# Minibinder variants against a type I restriction-modification specificity subunit

The target is specificity subunit S of a type I restriction-modification system from Lactobacillales.

Target sequence: MRYRIGDLCESISATFDKSKDKVVLINTSDIFDGKVLNHSYVKNIKLKGQFKKTFQRGDILFSEIRPKNKRFAFVDFDAKDYVASTKLMVIRANNNVDSQFLYQLLRSQTMLEQLQILAETRSGTFPQITFTELSAIEVNLPPREVQKKIVDLIGVIDDKIENNKKINHHLVA

Starting binder sequence: MSDEEFIEQKKNEFLEIIRSLVDEETYKFFKLNFDDYFDLYVGTAQSLEEAKKEFAAIIAKNQ

The predicted pose of the binder on its target:
């Protein structure tokens, strides 16, 4: 079935709970190729103004800048104390799509090439993409049960790659 | 059959599972991503023998 990305998800701009004693700050440099790289707590004192967005398990963090740099992550953990930079889109799937399936669409080579072209067309100096432009892209979706089966199949391969990388790092280290 | 031919055969069998679940447009979309994943999986494996066994097991489980 044909959808626009905007029919499948929202951009979330909800502000984090400022009463928390400690938080984990996520800038664009703290995400890469599916993973959140920083999990270290800092005191919630005099945070830079860009750290405002809350997010949750199942959300996709996606940089507006230089789509080809793979600054995106899938949140597969409890993120109650995490605060994202306003320079990251927080993308939340609705009921029309499996959130992991949406993540696979957004990280696909075809999608990233389209997003990079759009970003470069808008700005020669700072290639960027807005959620408005992302939301207008069309995709074709199978039924939800098929989405889940595809996610499970791809997830098995992802798990093997991650385990292989851990083994290879231990052998080197 | 060579190790490379065996691995390519298993990749194609996995792709046929995906193809049986979706329409042709969706299949073509995921085929490009899966080719990259498969190459990374094989490239990071401890050995070709390990990769062959694991991939054959994945296919058997999902047929």

All structures and binding outcomes described here are computed, not measured.

## 1. Mutant F34->L

How should F34->L rank in predicted binding against its parent, the starting binder?

Result: Above it, so this mutant becomes the parent. In the binder's second helix, F34 has no lasting target contact, whereas L34 rests against target I154. The smaller, branched leucine probably fits this hydrophobic surface more easily.

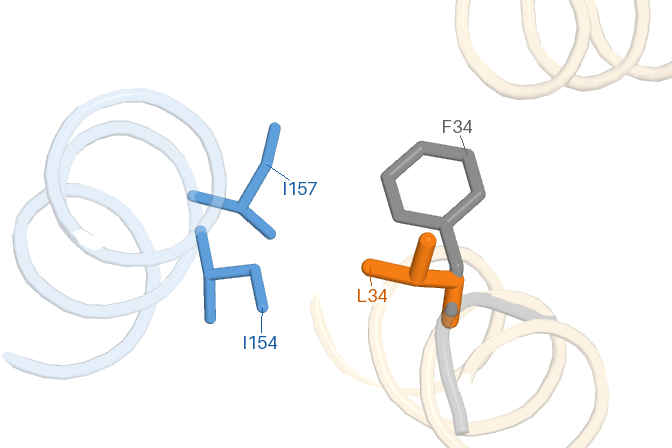
F34->L near target I154 and I157, with the old side chain gray, the new one orange and target residues blue. In every panel, a dashed line is a polar contact in that particular model; a bond that most other predictions lack is treated as absent in the text.

## 2. Mutant L34->M, I58->Q

How would you characterise the impact of L34->M with I58->Q on the bound state?

Result: The modelled bound state is greatly destabilised, and the parent stays. Its L34 contacts target I154, and its I58, in helix 3, contacts target V156. The mutant cannot be placed reliably. Polar glutamine may suit valine poorly, but either change could be responsible.

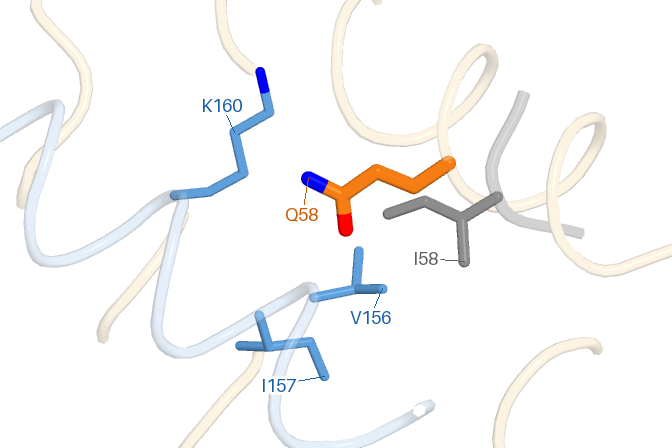
I58->Q near target V156, I157 and K160.

## 3. Mutant L32->D

Is predicted binding enhanced by L32->D?

Result: No, it is greatly diminished, and the change is dropped. Binder L32, in helix 2, only grazes target Q109 and T110. The aspartate mutant has no dependable placement, and such light contacts do not explain so large a loss.

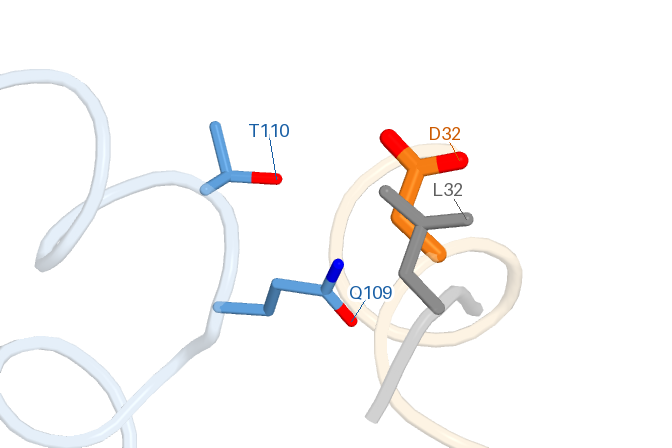
L32->D laid onto the parent's pose, near target Q109 and T110.

## 4. Mutant T44->N, E54->T

How is predicted binding affected by T44->N with E54->T?

Result: Very negatively, so neither is kept. In the parent, T44 of helix 2 hydrogen-bonds to target N164 and, through its backbone, to N168. Binder E54, in helix 3, lies against target K160. The mutant's position is uncertain, but reshaping one side chain and shortening the other may disturb these contacts.

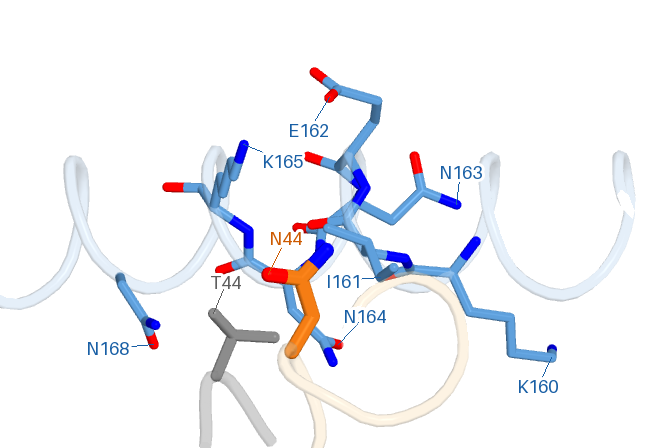
T44->N laid onto the parent's pose, near target residues including N164, K165 and N168.

## 5. Mutant Y41->M, F55->L

If you tried Y41->M with F55->L, what outcome would you anticipate?

Result: A predicted improvement, and both changes enter the parent. In helix 2, M41 keeps the tyrosine's contacts with target K160 and I161 and adds a backbone hydrogen bond to target N164. In helix 3, F55 brushes target I157, while L55 makes no persistent contact. This mutant alone cannot show which change helps.

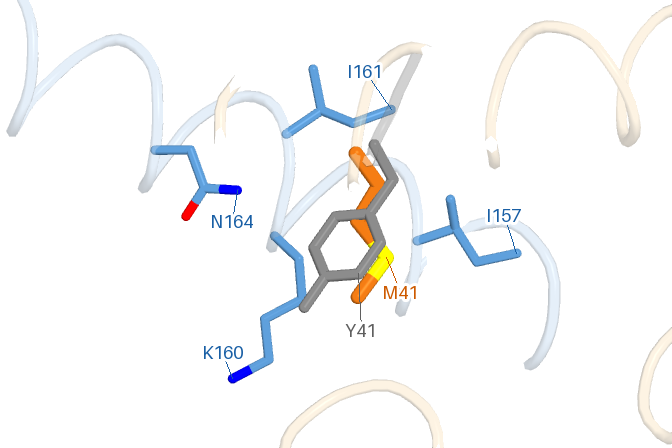
Y41->M near target I157, K160, I161 and N164.

## 6. Mutant N33->H, Y37->I

What would you expect if N33->H and Y37->I were applied to the binder?

Result: Expect much weaker binding, so the parent stands. Its N33 lies against target S108 and hydrogen-bonds to the backbone of R107 and Q109. One turn along helix 2, Y37 bonds to target R107 and touches I154. No reliable complex emerges for the mutant, perhaps because histidine has a different bonding geometry and isoleucine lacks tyrosine's reach and hydroxyl.

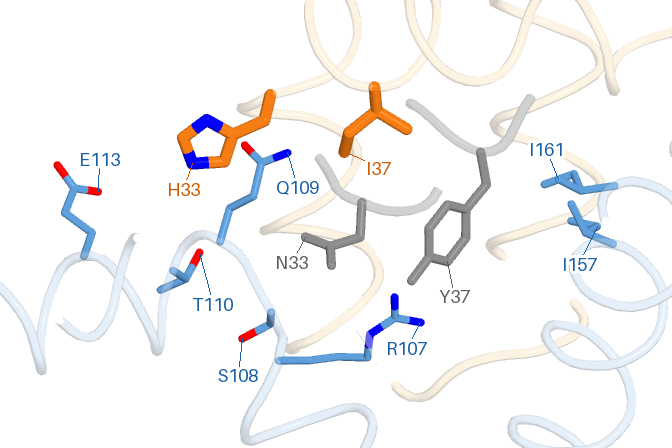
N33->H and Y37->I laid onto the parent's pose, near target R107, S108, Q109, I157 and I161.

## 7. Mutant F29->Y, Y37->F

Where should F29->Y with Y37->F rank against the parent in predicted binding?

Result: Below it, and both are discarded. The binder adopts a different pose. Its F29, in helix 2, nestles among target L105, S108, T110 and M111, whereas Y29 meets F101, P142 and I150 and bonds to the N140 backbone. Binder F37 touches target I150 and I154 but lacks the tyrosine's bond to R107. Either the added or the removed hydroxyl could drive the move.

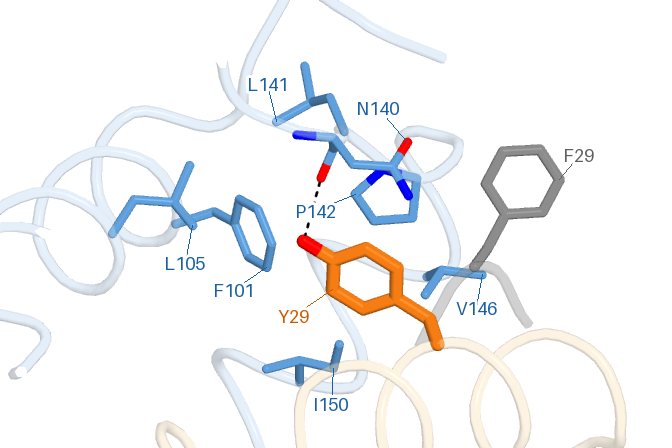
F29->Y with the parent laid onto the new pose, near target F101, N140, P142 and I150.

## 8. Mutant L32->D, L34->F, M41->Y

What do L32->D, L34->F and M41->Y together do to the bound state?

Result: It is strongly destabilised in the prediction, and the parent stays. Binder D32 loses the leucine's contact with target Q109, and binder N33 loses its hold on target R107, S108 and Q109. Meanwhile, F34 touches target Q104, S108, I150 and I154, and Y41 touches target I157, K160 and I161 without the backbone bond to N164. The extra packing apparently fails to compensate.

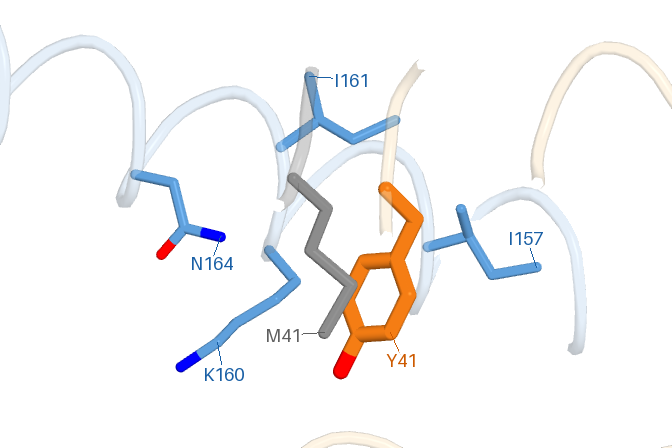
M41->Y near target I157, K160, I161 and N164.

## 9. Mutant L32->D

Does L32->D alone enhance predicted binding, now that the parent carries M41 and L55?

Result: No, it is sharply diminished, and the change is set aside. Binder L32 now leans on target Q109. Losing that contact may matter, but the mutant's placement is too uncertain to tell.

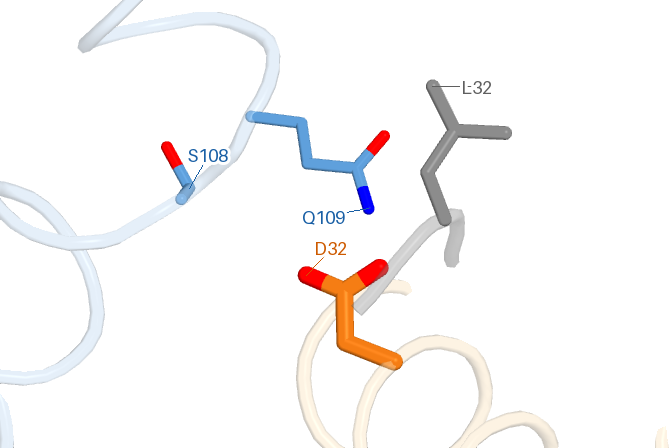
L32->D laid onto the parent's pose, near target S108 and Q109.

## 10. Mutant M41->Y

How is predicted binding affected by M41->Y alone?

Result: It isn't, really, and the parent keeps M41. Both side chains cover target K160 and I161, so the backbone bond to N164 seen with methionine seems dispensable. By inference, F55->L is the likelier source of the gain in mutant 5, though its contacts do not explain why.

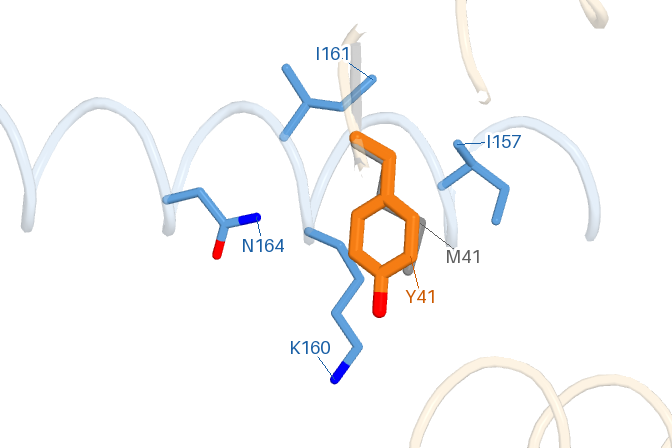
M41->Y beside target I157, K160, I161 and N164.

## 11. Mutant A45->W, N62->L

What outcome would you anticipate from A45->W with N62->L?

Result: A steep predicted decline, so neither is retained. Binder loop position 45 still only skims target N164, and position 62 in helix 3 still meets target L153. Elsewhere, binder L34 and Y37 gain contacts, but F29 loses target L105 and S108, and F30 loses target I154. The harm may therefore be indirect, through the seating of helix 2.

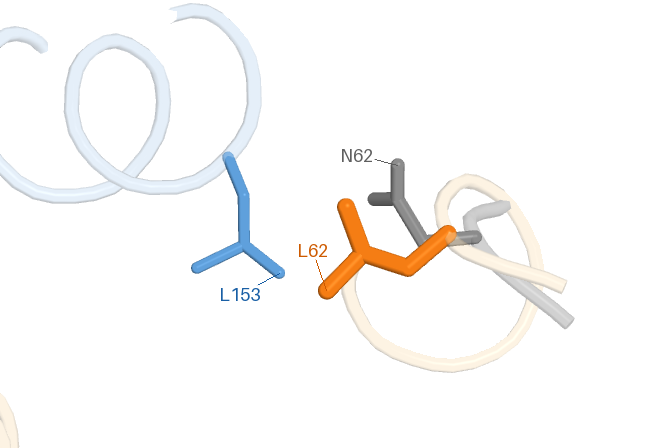
N62->L beside target L153.

## 12. Mutant L34->F

What would you expect if L34->F were applied on its own?

Result: Expect far weaker binding, so L34 stays. Leucine lightly touches target I154 and I157, while F34 presses against I154. Binder Y37 gains target I161, but F29 loses target M111 and N33 loses its bond to the target's R107 backbone. Together with mutant 1, this suggests that the ring is too bulky here.

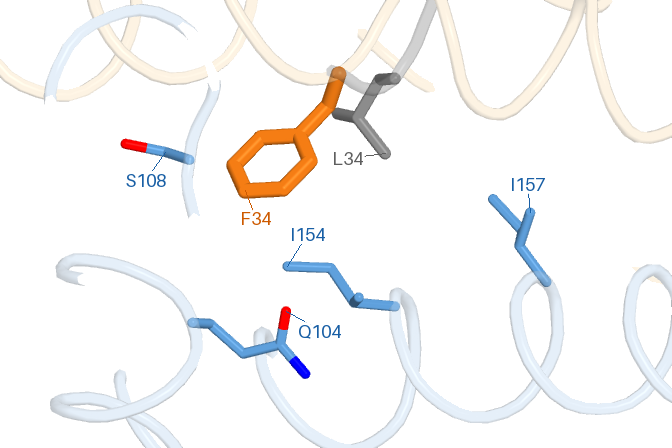
L34->F near target Q104, S108, I154 and I157.

## 13. Mutant N33->Y

How should N33->Y rank against the parent in predicted binding?

Result: Far below it, and N33 is kept. Tyrosine hydrogen-bonds to target Q104 and R107 and reaches I154, but gives up asparagine's S108 contact and its bonds to the target backbone. Binder L32 also loses target Q109. A compact amide probably lets helix 2 approach this stretch more closely.

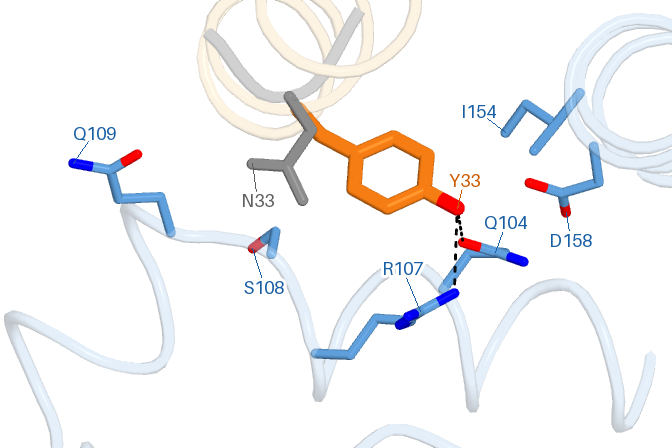
N33->Y near target Q104, R107, S108, Q109 and I154.

## 14. Mutant F29->Y, F30->L, L32->D

How would you characterise the bound state after F29->Y, F30->L and L32->D?

Result: It is predicted to be heavily destabilised, and the parent stands. The pose shifts, leaving binder Y29 and D32 without stable partners. Where F30 of helix 2 spans target F101, Q104, L105, I150 and I154, L30 reaches only I150. Binder N33 also loses its bonds to the target backbone. No single change can be blamed.

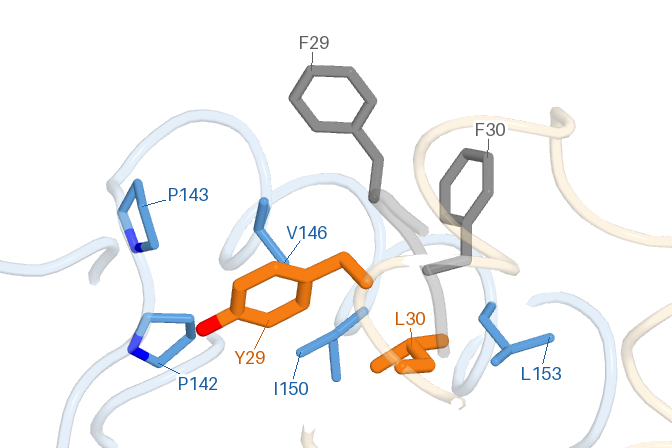
F29->Y and F30->L with the parent laid onto the new pose, near target P142, V146, I150 and L153.

## 15. Mutant F14->L, L32->D, M41->Y

Is predicted binding enhanced by combining F14->L, L32->D and M41->Y?

Result: Yes, enhanced, and all three are carried forward. In helix 1, L14 keeps target I157 but releases L153, while Y41 still covers target K160 and I161. Binder D32 now hydrogen-bonds to the backbone of target Q109 and T110 and to the T110 side chain, all suitable partners for a carboxylate. Binder N33 shifts its bonds to target Q104. The smaller L14 may let the binder settle so that aspartate fits, but F14->L is not tested alone.

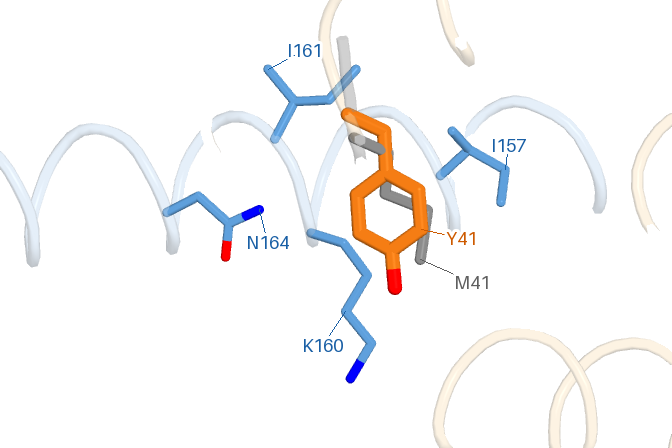
M41->Y with target I157, K160, I161 and N164.

## 16. Mutant F29->Y, Y41->N

How do F29->Y and Y41->N affect predicted binding?

Result: Very negatively, and both are rejected. The parent's F29 sits among target L105, S108, T110, M111 and V139, and its Y41 covers target K160 and I161. The mutant has no trustworthy placement. Both changes add polarity, which these largely nonpolar contacts may tolerate poorly.

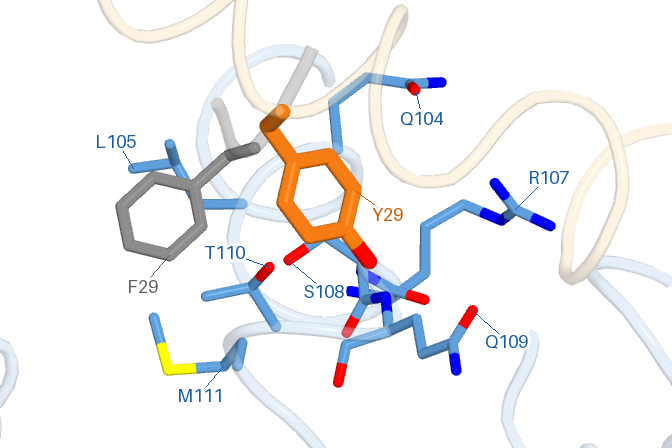
F29->Y laid onto the parent's pose, near target L105, S108, T110 and M111.

## 17. Mutant F30->L, L40->Q

If you tried F30->L with L40->Q, what would you anticipate?

Result: An improvement in predicted binding, and both are kept. Binder L30 retains only target F101 and I150. Further along helix 2, Q40 preserves the leucine's contact with target I161, and its amide adds a hydrogen bond to target D33. Binder D36 gains salt bridges to target K70 and R107, although it also nears the like-charged target D33. These polar gains may outweigh the lost packing, but the two changes are not separated.

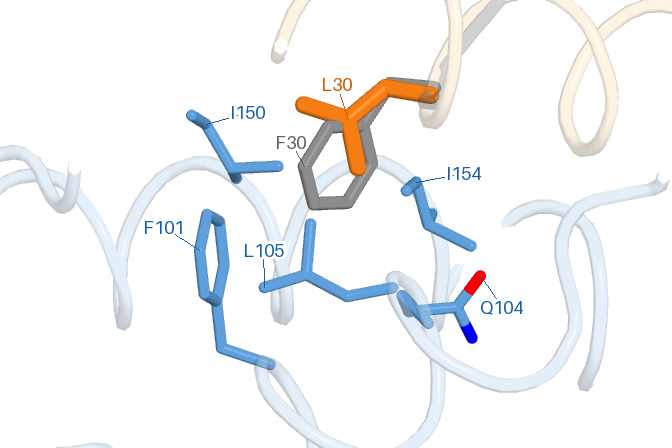
F30->L near target F101, Q104, L105, I150 and I154.

## The best design and what the target favors

Mutant 17 is the best overall, predicted to bind far better than the start. It carries F14->L, F30->L, L32->D, F34->L, L40->Q and F55->L.

Final binder sequence: MSDEEFIEQKKNELLEIIRSLVDEETYKFLKDNLDDYFDQYVGTAQSLEEAKKELAAIIAKNQ

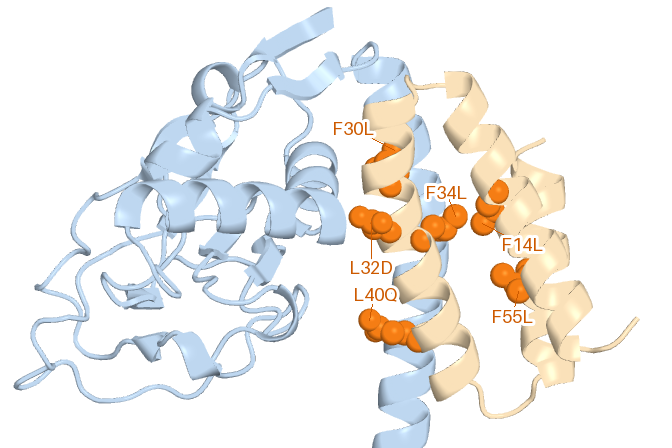
The final complex, with the target pale blue, the binder pale orange and side chains that differ from the start as orange spheres.

The predictions favor an interface carried mainly by binder helix 2. Its nonpolar contacts come from phenylalanine at 29 against target L105 and M111, leucine at 30 against target F101 and I150, and tyrosine or methionine at 41 over target K160 and I161. At binder position 34, leucine is preferred to phenylalanine.

The favored polar groups are asparagine at 33 near the target backbone, tyrosine at 37 beside target R107, glutamine at 40 beside target D33, and threonine at 44 beside target N164, with binder D36 pairing with target K70 and R107. Of these, only position 33 is tested alone. Aspartate at 32 is favored only in designs that also carry L14.

The predictions argue against bulky rings at binder positions 33 and 34. Less directly, since these changes come with others, they disfavor tyrosine at 29, tryptophan at 45, and the replacements tried for E54, I58 and N62 in helix 3. Added packing tends not to pay when it loosens the hold of helix 2 on target residues 104 to 111.